# Mutations in a minibinder designed against a winged helix-turn-helix transcriptional regulator

Target, a bacterial winged helix-turn-helix transcriptional regulator: MISFQEAEIRSNIIKALAHPVRLMIVDLLQNGERPFSEINSTFHFDKSTVSKHLLVLKEAGIVSSRKNGHDMIYQLEVPCVTDFFGCVTAVIENNVRRQQVCLCKR

Starting binder: GWQREVIAEVAERARGDRRLGRVVRRYGATIAEEALEWAEEQAEDEGAPPEEVVSRERFERFVVALYEEYLEVHPDELARLQ

Every structure and every effect on binding described here was predicted by computation, and none was measured.

(1) The mutation p.Glu41Lys reversed a charge in helix 2 of the binder, where Glu41 formed salt bridges with target Arg22 and Lys52. The variant was a poorer predicted binder than the starting sequence, which remained the parent. It could not be placed on the target with confidence, so its contacts were unknown. A lysine facing these basic side chains probably turned attraction into repulsion.

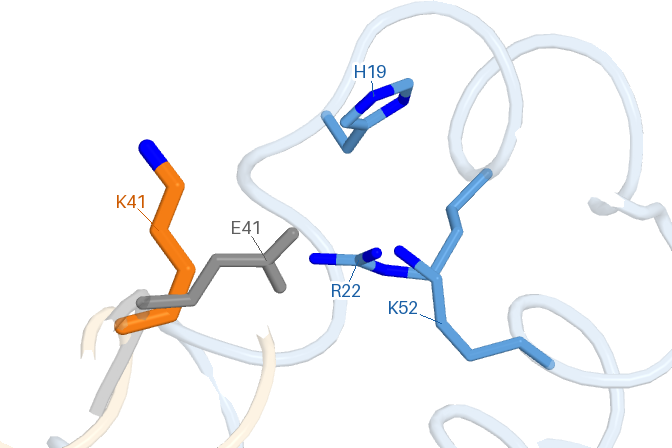
The p.Glu41Lys site with target His19, Arg22 and Lys52; in the close-ups, the old side chain is gray, the new one orange and the target's residues blue. Here and below, any dashes link polar atoms that lie close in one sampled model; a bond that most other predictions lack is treated as absent in the text.

(2) In binder helix 3, p.Glu69Asp shortened a glutamate that lay against target Lys58, formed a salt bridge with it and hydrogen-bonded to target Tyr74. Predicted binding was weaker, and the parent sequence was kept. No reliable binding arrangement emerged. Because aspartate has the same charge but one methylene group fewer, the result suggested that reach mattered at this position.

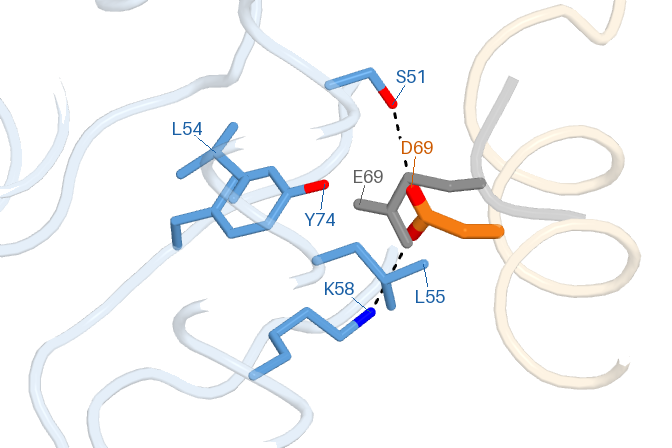
The p.Glu69Asp site with target Ser51, Leu54, Leu55, Lys58 and Tyr74.

(3) The mutation p.His74Ala removed a ring in binder helix 3 that rested against target Phe36. The variant ranked about level with the parent sequence and was not adopted. Ala74 made no stable contact with the target, and the backbone hydrogen bond between binder Gln42 and target Lys15 also disappeared. The histidine had apparently been contributing little overall.

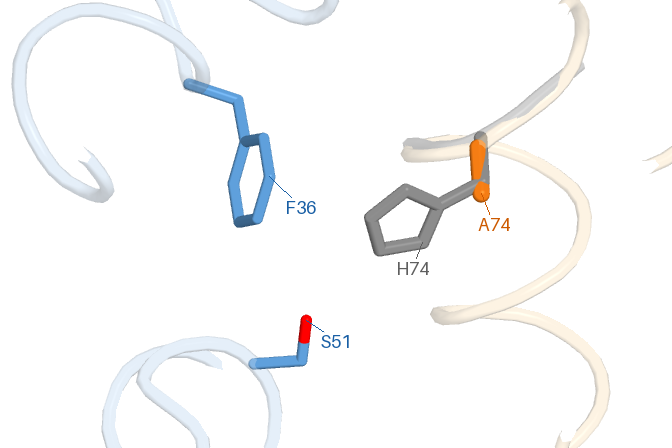
The p.His74Ala site with target Phe36 and Ser51.

(4) In binder helix 2, p.Glu34His replaced a glutamate that hydrogen-bonded to target Thr49 and lay against both Thr49 and Lys52. The variant came out ahead in the prediction and became the parent sequence. His34 sat against target Ser48 and Lys52. Binder Tyr70 now touched target Ser48 and hydrogen-bonded to its backbone, while binder His74 exchanged its contact with target Phe36 for one with Lys47. The gain may have come from a closer fit of both binder helices around target Ser48.

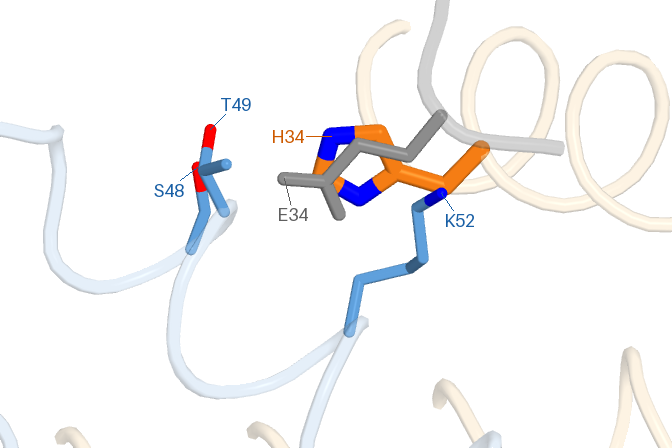
The p.Glu34His site with target Ser48, Thr49 and Lys52.

(5) The mutation p.Glu69Asp was made in the new parent sequence, where binder Glu69 had a salt bridge to target Lys58 and a hydrogen bond to target Tyr74. The variant ranked lower and was set aside. Asp69 kept the salt bridge but lost the hydrogen bond. Charge alone therefore seemed insufficient, and the length of glutamate was probably needed to engage both partners.

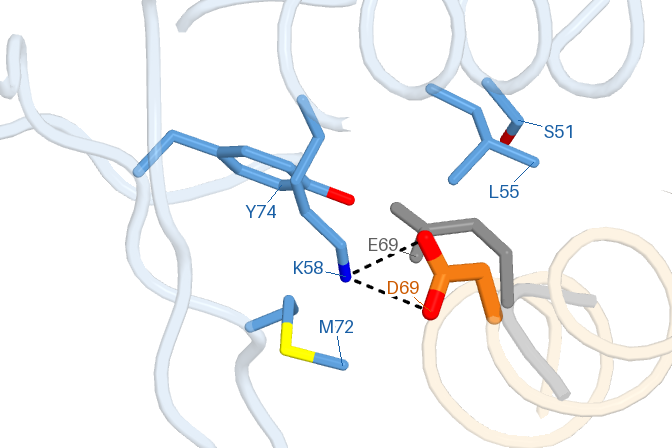
The p.Glu69Asp site with target Ser51, Leu55, Lys58, Met72 and Tyr74.

(6) This variant combined p.Arg58Glu and p.Glu69Met in binder helix 3. Arg58 had formed a salt bridge with target Glu59, and Glu69 had made its polar contacts with target Lys58 and Tyr74. Predicted binding was far weaker, and neither mutation was kept. The complex could not be modelled with confidence. Plausibly, the first change set like charges against each other and the second removed a useful carboxylate, but their effects could not be separated.

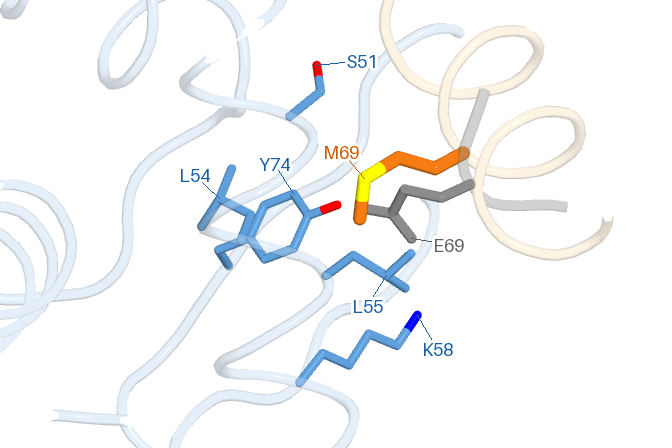
The p.Glu69Met site with target Ser51, Leu54, Leu55, Lys58 and Tyr74.

(7) The mutation p.Glu33Arg reversed the charge of a residue in binder helix 2 that had no lasting contact with the target. Predicted binding was essentially unchanged, and the parent sequence was retained. Arg33 likewise found no steady partner, which probably explained the tolerance. Elsewhere, the salt bridge between binder Glu41 and target Lys52 was lost without evident cost.

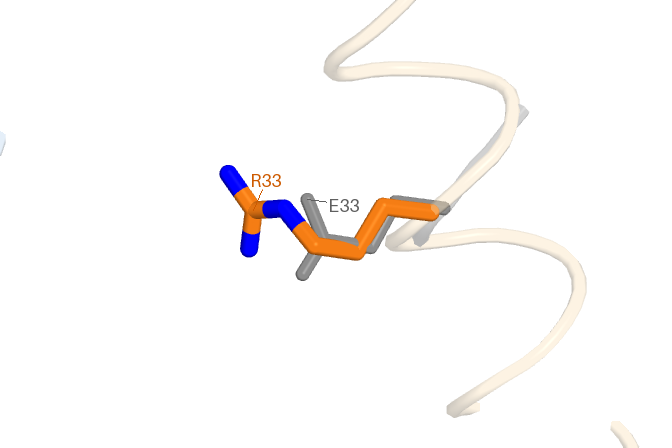
The p.Glu33Arg site, with no target residue near enough to be drawn.

(8) In binder helix 3, p.His74Phe replaced a histidine that by then lay against target Lys47 and hydrogen-bonded to target Ser51. The variant was a better predicted binder and was carried forward. Phe74 nestled among target Phe36, Lys47, Ser48 and Ser51. Its larger, nonpolar ring probably covered this patch well enough to outweigh the lost hydrogen bond, offering a surface that neither histidine nor alanine had supplied.

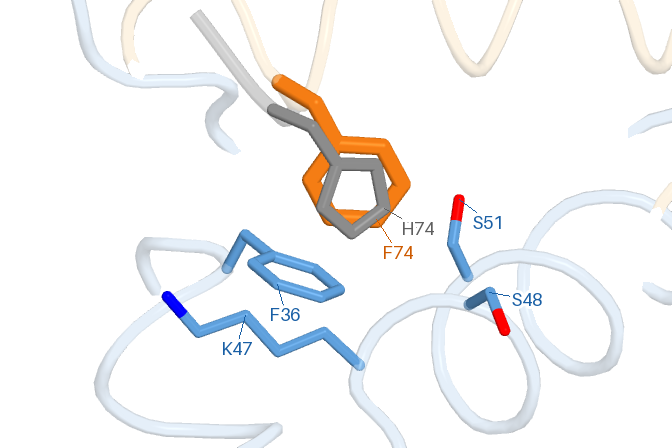
The p.His74Phe site with target Phe36, Lys47, Ser48 and Ser51.

(9) The mutation p.Tyr70Phe removed the hydroxyl from a tyrosine in binder helix 3 that touched target Ser48 and Ser51 and hydrogen-bonded to the Ser48 backbone. Predicted binding was stronger, and the variant became the parent sequence. Phe70 stayed against both serines. Binder His34 gained a hydrogen bond to target Ser48 and contact with Thr49, and binder Glu69 settled against target Lys58. The ring thus seemed to be the useful part, and removing the hydroxyl may have let His34 engage Ser48 more favorably.

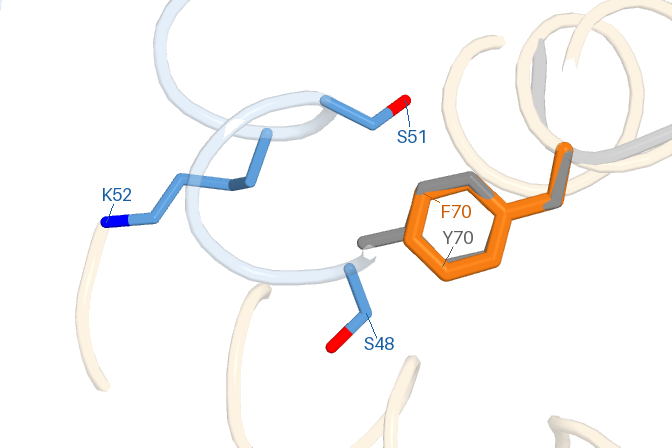
The p.Tyr70Phe site with target Ser48, Ser51 and Lys52.

(10) In a binder loop, p.Asp45Ser replaced an aspartate that made no stable contact with the target. The variant came out behind in the prediction and was dropped. Ser45 made no stable contact either, yet the binder sat differently on the target. The contacts at this position did not explain the result, although an indirect effect on the shape of the loop was possible.

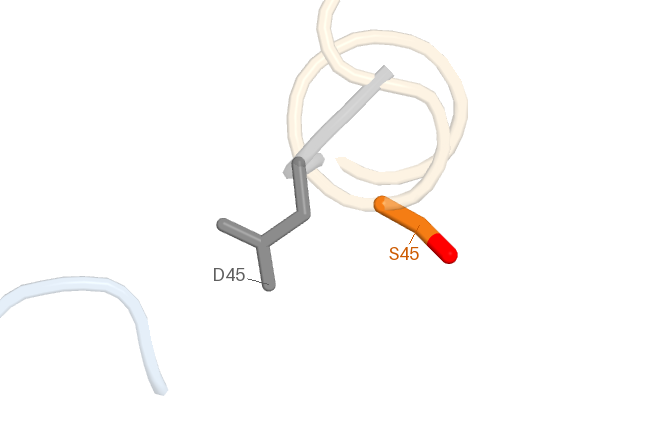
The p.Asp45Ser site, with the old binder superimposed on the new pose and no target residue near enough to be drawn.

(11) The mutation p.Phe74Gln put a flexible, polar side chain in place of the binder ring that lay among target Phe36, Lys47, Ser48 and Ser51. The variant ranked far lower, so Phe74 was retained. Gln74 touched target Lys47 and hydrogen-bonded to Ser51, much as histidine had. Binder His34 gained a hydrogen bond to the backbone of target Ser48, but binder Glu69 no longer lay against target Leu55 and Lys58. Broad nonpolar contact again appeared to be worth more at position 74 than a hydrogen bond.

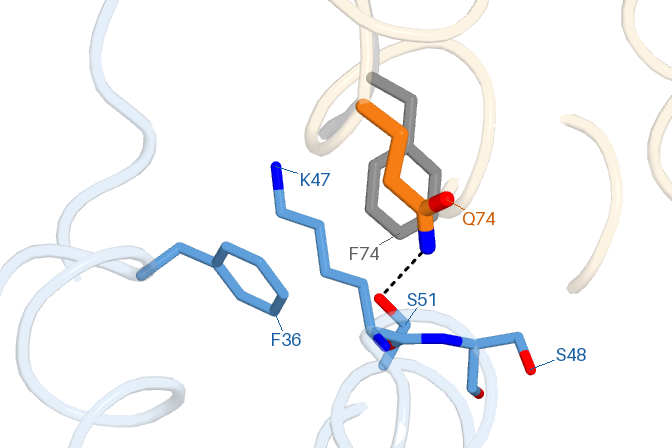
The p.Phe74Gln site with target Phe36, Lys47, Ser48 and Ser51.

(12) Near the end of binder helix 3, p.Arg80Ala truncated an arginine with no steady partner on the target. The variant was about as good a predicted binder as the parent sequence, which was kept. Ala80 also made no lasting contact, consistent with a position outside the interface.

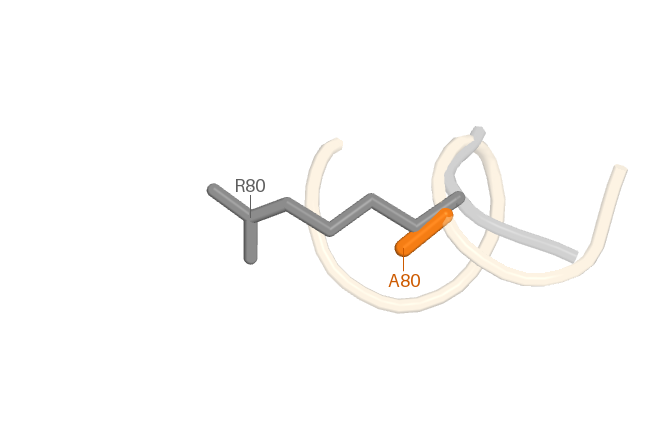
The p.Arg80Ala site, with no target residue near enough to be drawn.

(13) This variant paired p.Glu33Arg in binder helix 2 with p.Pro75Ala in helix 3. Glu33 had no stable target contact, and Pro75 only grazed target Lys67 and His70. The variant ranked higher, and both mutations were carried forward. Arg33 brushed target Asp46 and Ser48, and Ala75 made marginal contact with target Lys67. Binder Val73 left target Met72 for Lys47 and Ser51, gaining a backbone hydrogen bond with Lys47. Meanwhile, binder Phe70 lost contact with target Ser51, as did binder Phe74 with target Phe36. Replacing proline may have relaxed the helix, and arginine may have suited the nearby acidic Asp46. Although p.Glu33Arg had been neutral in an earlier parent sequence, p.Pro75Ala was never tried alone, so neither could be given the credit.

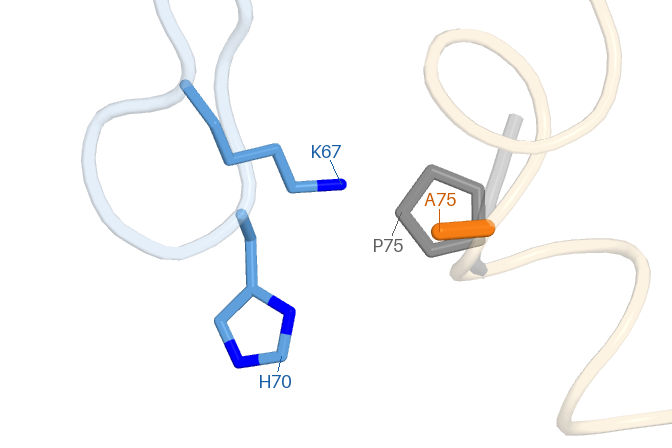
The p.Pro75Ala site with target Lys67 and His70.

(14) The mutations p.His34Phe and p.Glu72Asp were made together in binder helices 2 and 3. His34 had lain against target Ser48, Thr49 and Lys52, hydrogen-bonding to the side chain and backbone of Ser48. Glu72 had touched target Met72 and held target Lys67 through a salt bridge and a backbone hydrogen bond. Predicted binding was weaker, and the parent sequence stood. Phe34 and Asp72 kept the same neighbors, and the salt bridge survived, but the hydrogen bonds at both positions vanished. Binder Leu66 lost contact with target Lys52, and binder Asp76 lost its hydrogen bond to target His70. New contacts joined binder Trp38 to target Val56, and binder Arg58 and Phe62 to target Glu59. The missing hydrogen bonds may have outweighed these gains, though the share of each mutation was unresolved.

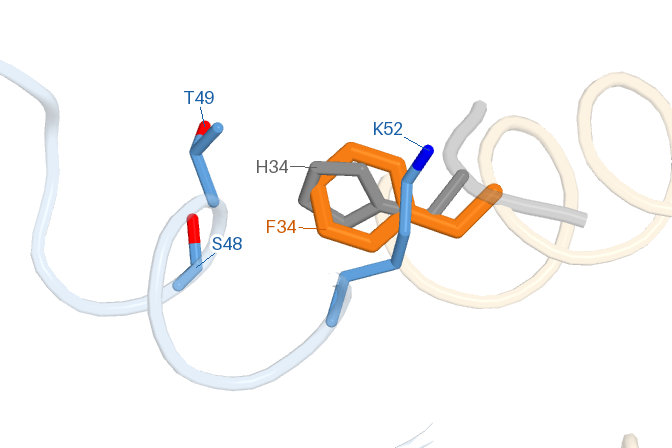
The p.His34Phe site with target Ser48, Thr49 and Lys52.

(15) In binder helix 3, p.Val73Tyr enlarged a residue that fitted against target Phe36, Lys47 and Ser51 and shared a backbone hydrogen bond with Lys47. The variant was a far poorer predicted binder and was discarded. Tyr73 still touched target Phe36 and Ser51 but lost Lys47 altogether, and binder Glu69 no longer lay along target Lys58. Tyrosine was probably too bulky for a space that suited valine.

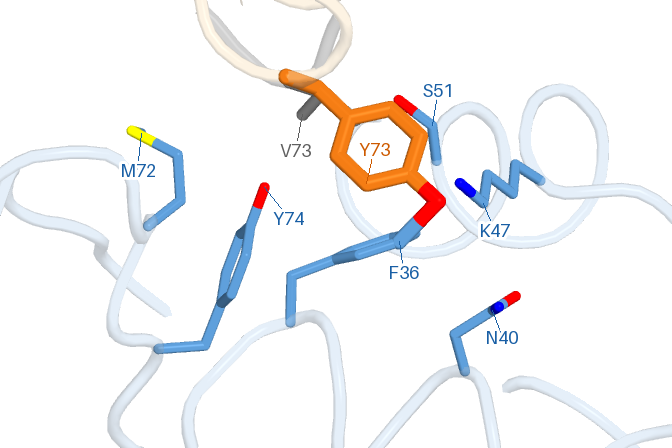
The p.Val73Tyr site with target Phe36, Asn40, Lys47, Ser51, Met72 and Tyr74.

(16) The mutation p.Phe70Ser exchanged a ring in binder helix 3, resting on target Ser48, for a small polar side chain. The variant fell behind the parent sequence in the prediction and was not kept. Ser70 had no stable target contact, binder His34 lost a hydrogen bond to target Ser48, and binder Val73 shifted from target Lys47 to Met72. New contacts of binder Tyr27 with target Ser48 and of binder Phe62 with target Glu59 evidently did not compensate. The ring probably helped to position its neighbors as well as touching the target itself.

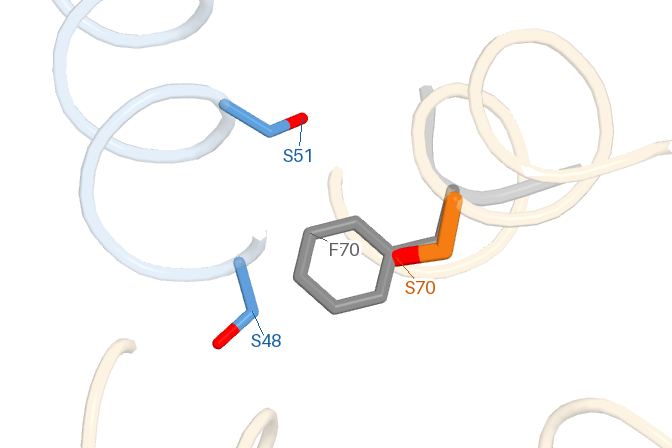
The p.Phe70Ser site with target Ser48 and Ser51.

(17) The mutation p.Glu69Asp was made in a parent sequence whose Glu69 lay against target Leu55 and Lys58, with a salt bridge to Lys58 and a hydrogen bond to target Tyr74. The variant ranked far lower, and glutamate was retained. Asp69 kept the salt bridge and the Leu55 contact, but hydrogen-bonded to target Ser51 instead of Tyr74. Binder Phe62 gained contact with target Glu59, while binder Leu66 and Val73 parted from target Lys52 and Ser51, respectively. Aspartate had now ranked below glutamate in three backgrounds, which supported a need for the longer side chain.

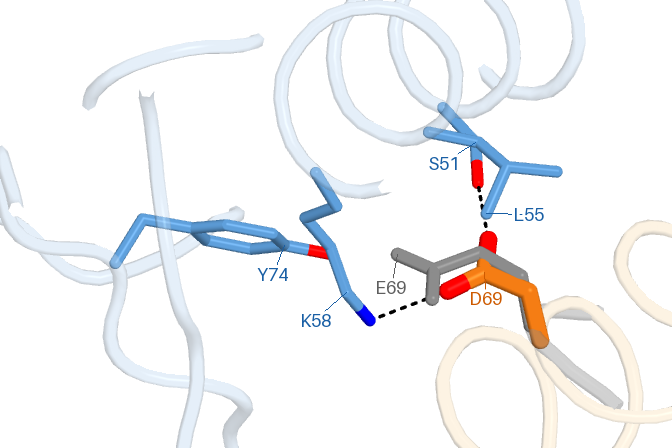
The p.Glu69Asp site with target Ser51, Leu55, Lys58 and Tyr74.

The best design overall was variant 13, which carried p.Glu33Arg, p.Glu34His, p.Tyr70Phe, p.His74Phe and p.Pro75Ala. It was a far better predicted binder than the starting sequence, and its interface was modelled with confidence.

Final binder: GWQREVIAEVAERARGDRRLGRVVRRYGATIARHALEWAEEQAEDEGAPPEEVVSRERFERFVVALYEEFLEVFADELARLQ

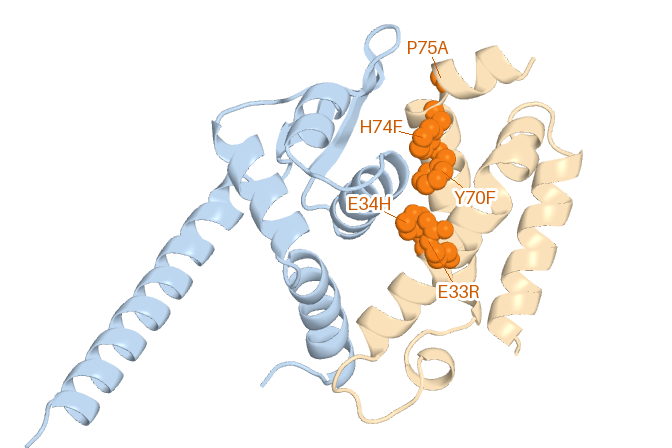
The whole final complex, with the target pale blue, the binder pale orange and the side chains that differ from the start as orange spheres.

Overall, the predictions favored a binder that met the target's basic residues with acidic side chains. Binder position 69 called for glutamate, long enough to reach target Lys58 and Tyr74, and position 41 preferred glutamate to lysine opposite target Arg22. In the final model, binder Glu46, Glu72 and Glu77 also paired with target Lys15, Lys67 and Lys47, respectively, while the nonpolar binder residues Phe62, Ala65 and Leu66 gathered around target Leu55. None of these six positions was varied on its own.

Around target Phe36, Lys47, Ser48 and Ser51, the predictions favored phenylalanine at binder positions 70 and 74, a compact valine at 73, and histidine, a ring able to hydrogen-bond, at 34. Binder Arg33 and Ala75 were favored as a pair. The predictions argued against a positive charge at 41, a shorter acid at 69, a small polar residue at 70, a bulky ring at 73 and glutamine at 74. They also disfavored serine in place of binder Asp45, even though that loop residue made no stable contact with the target.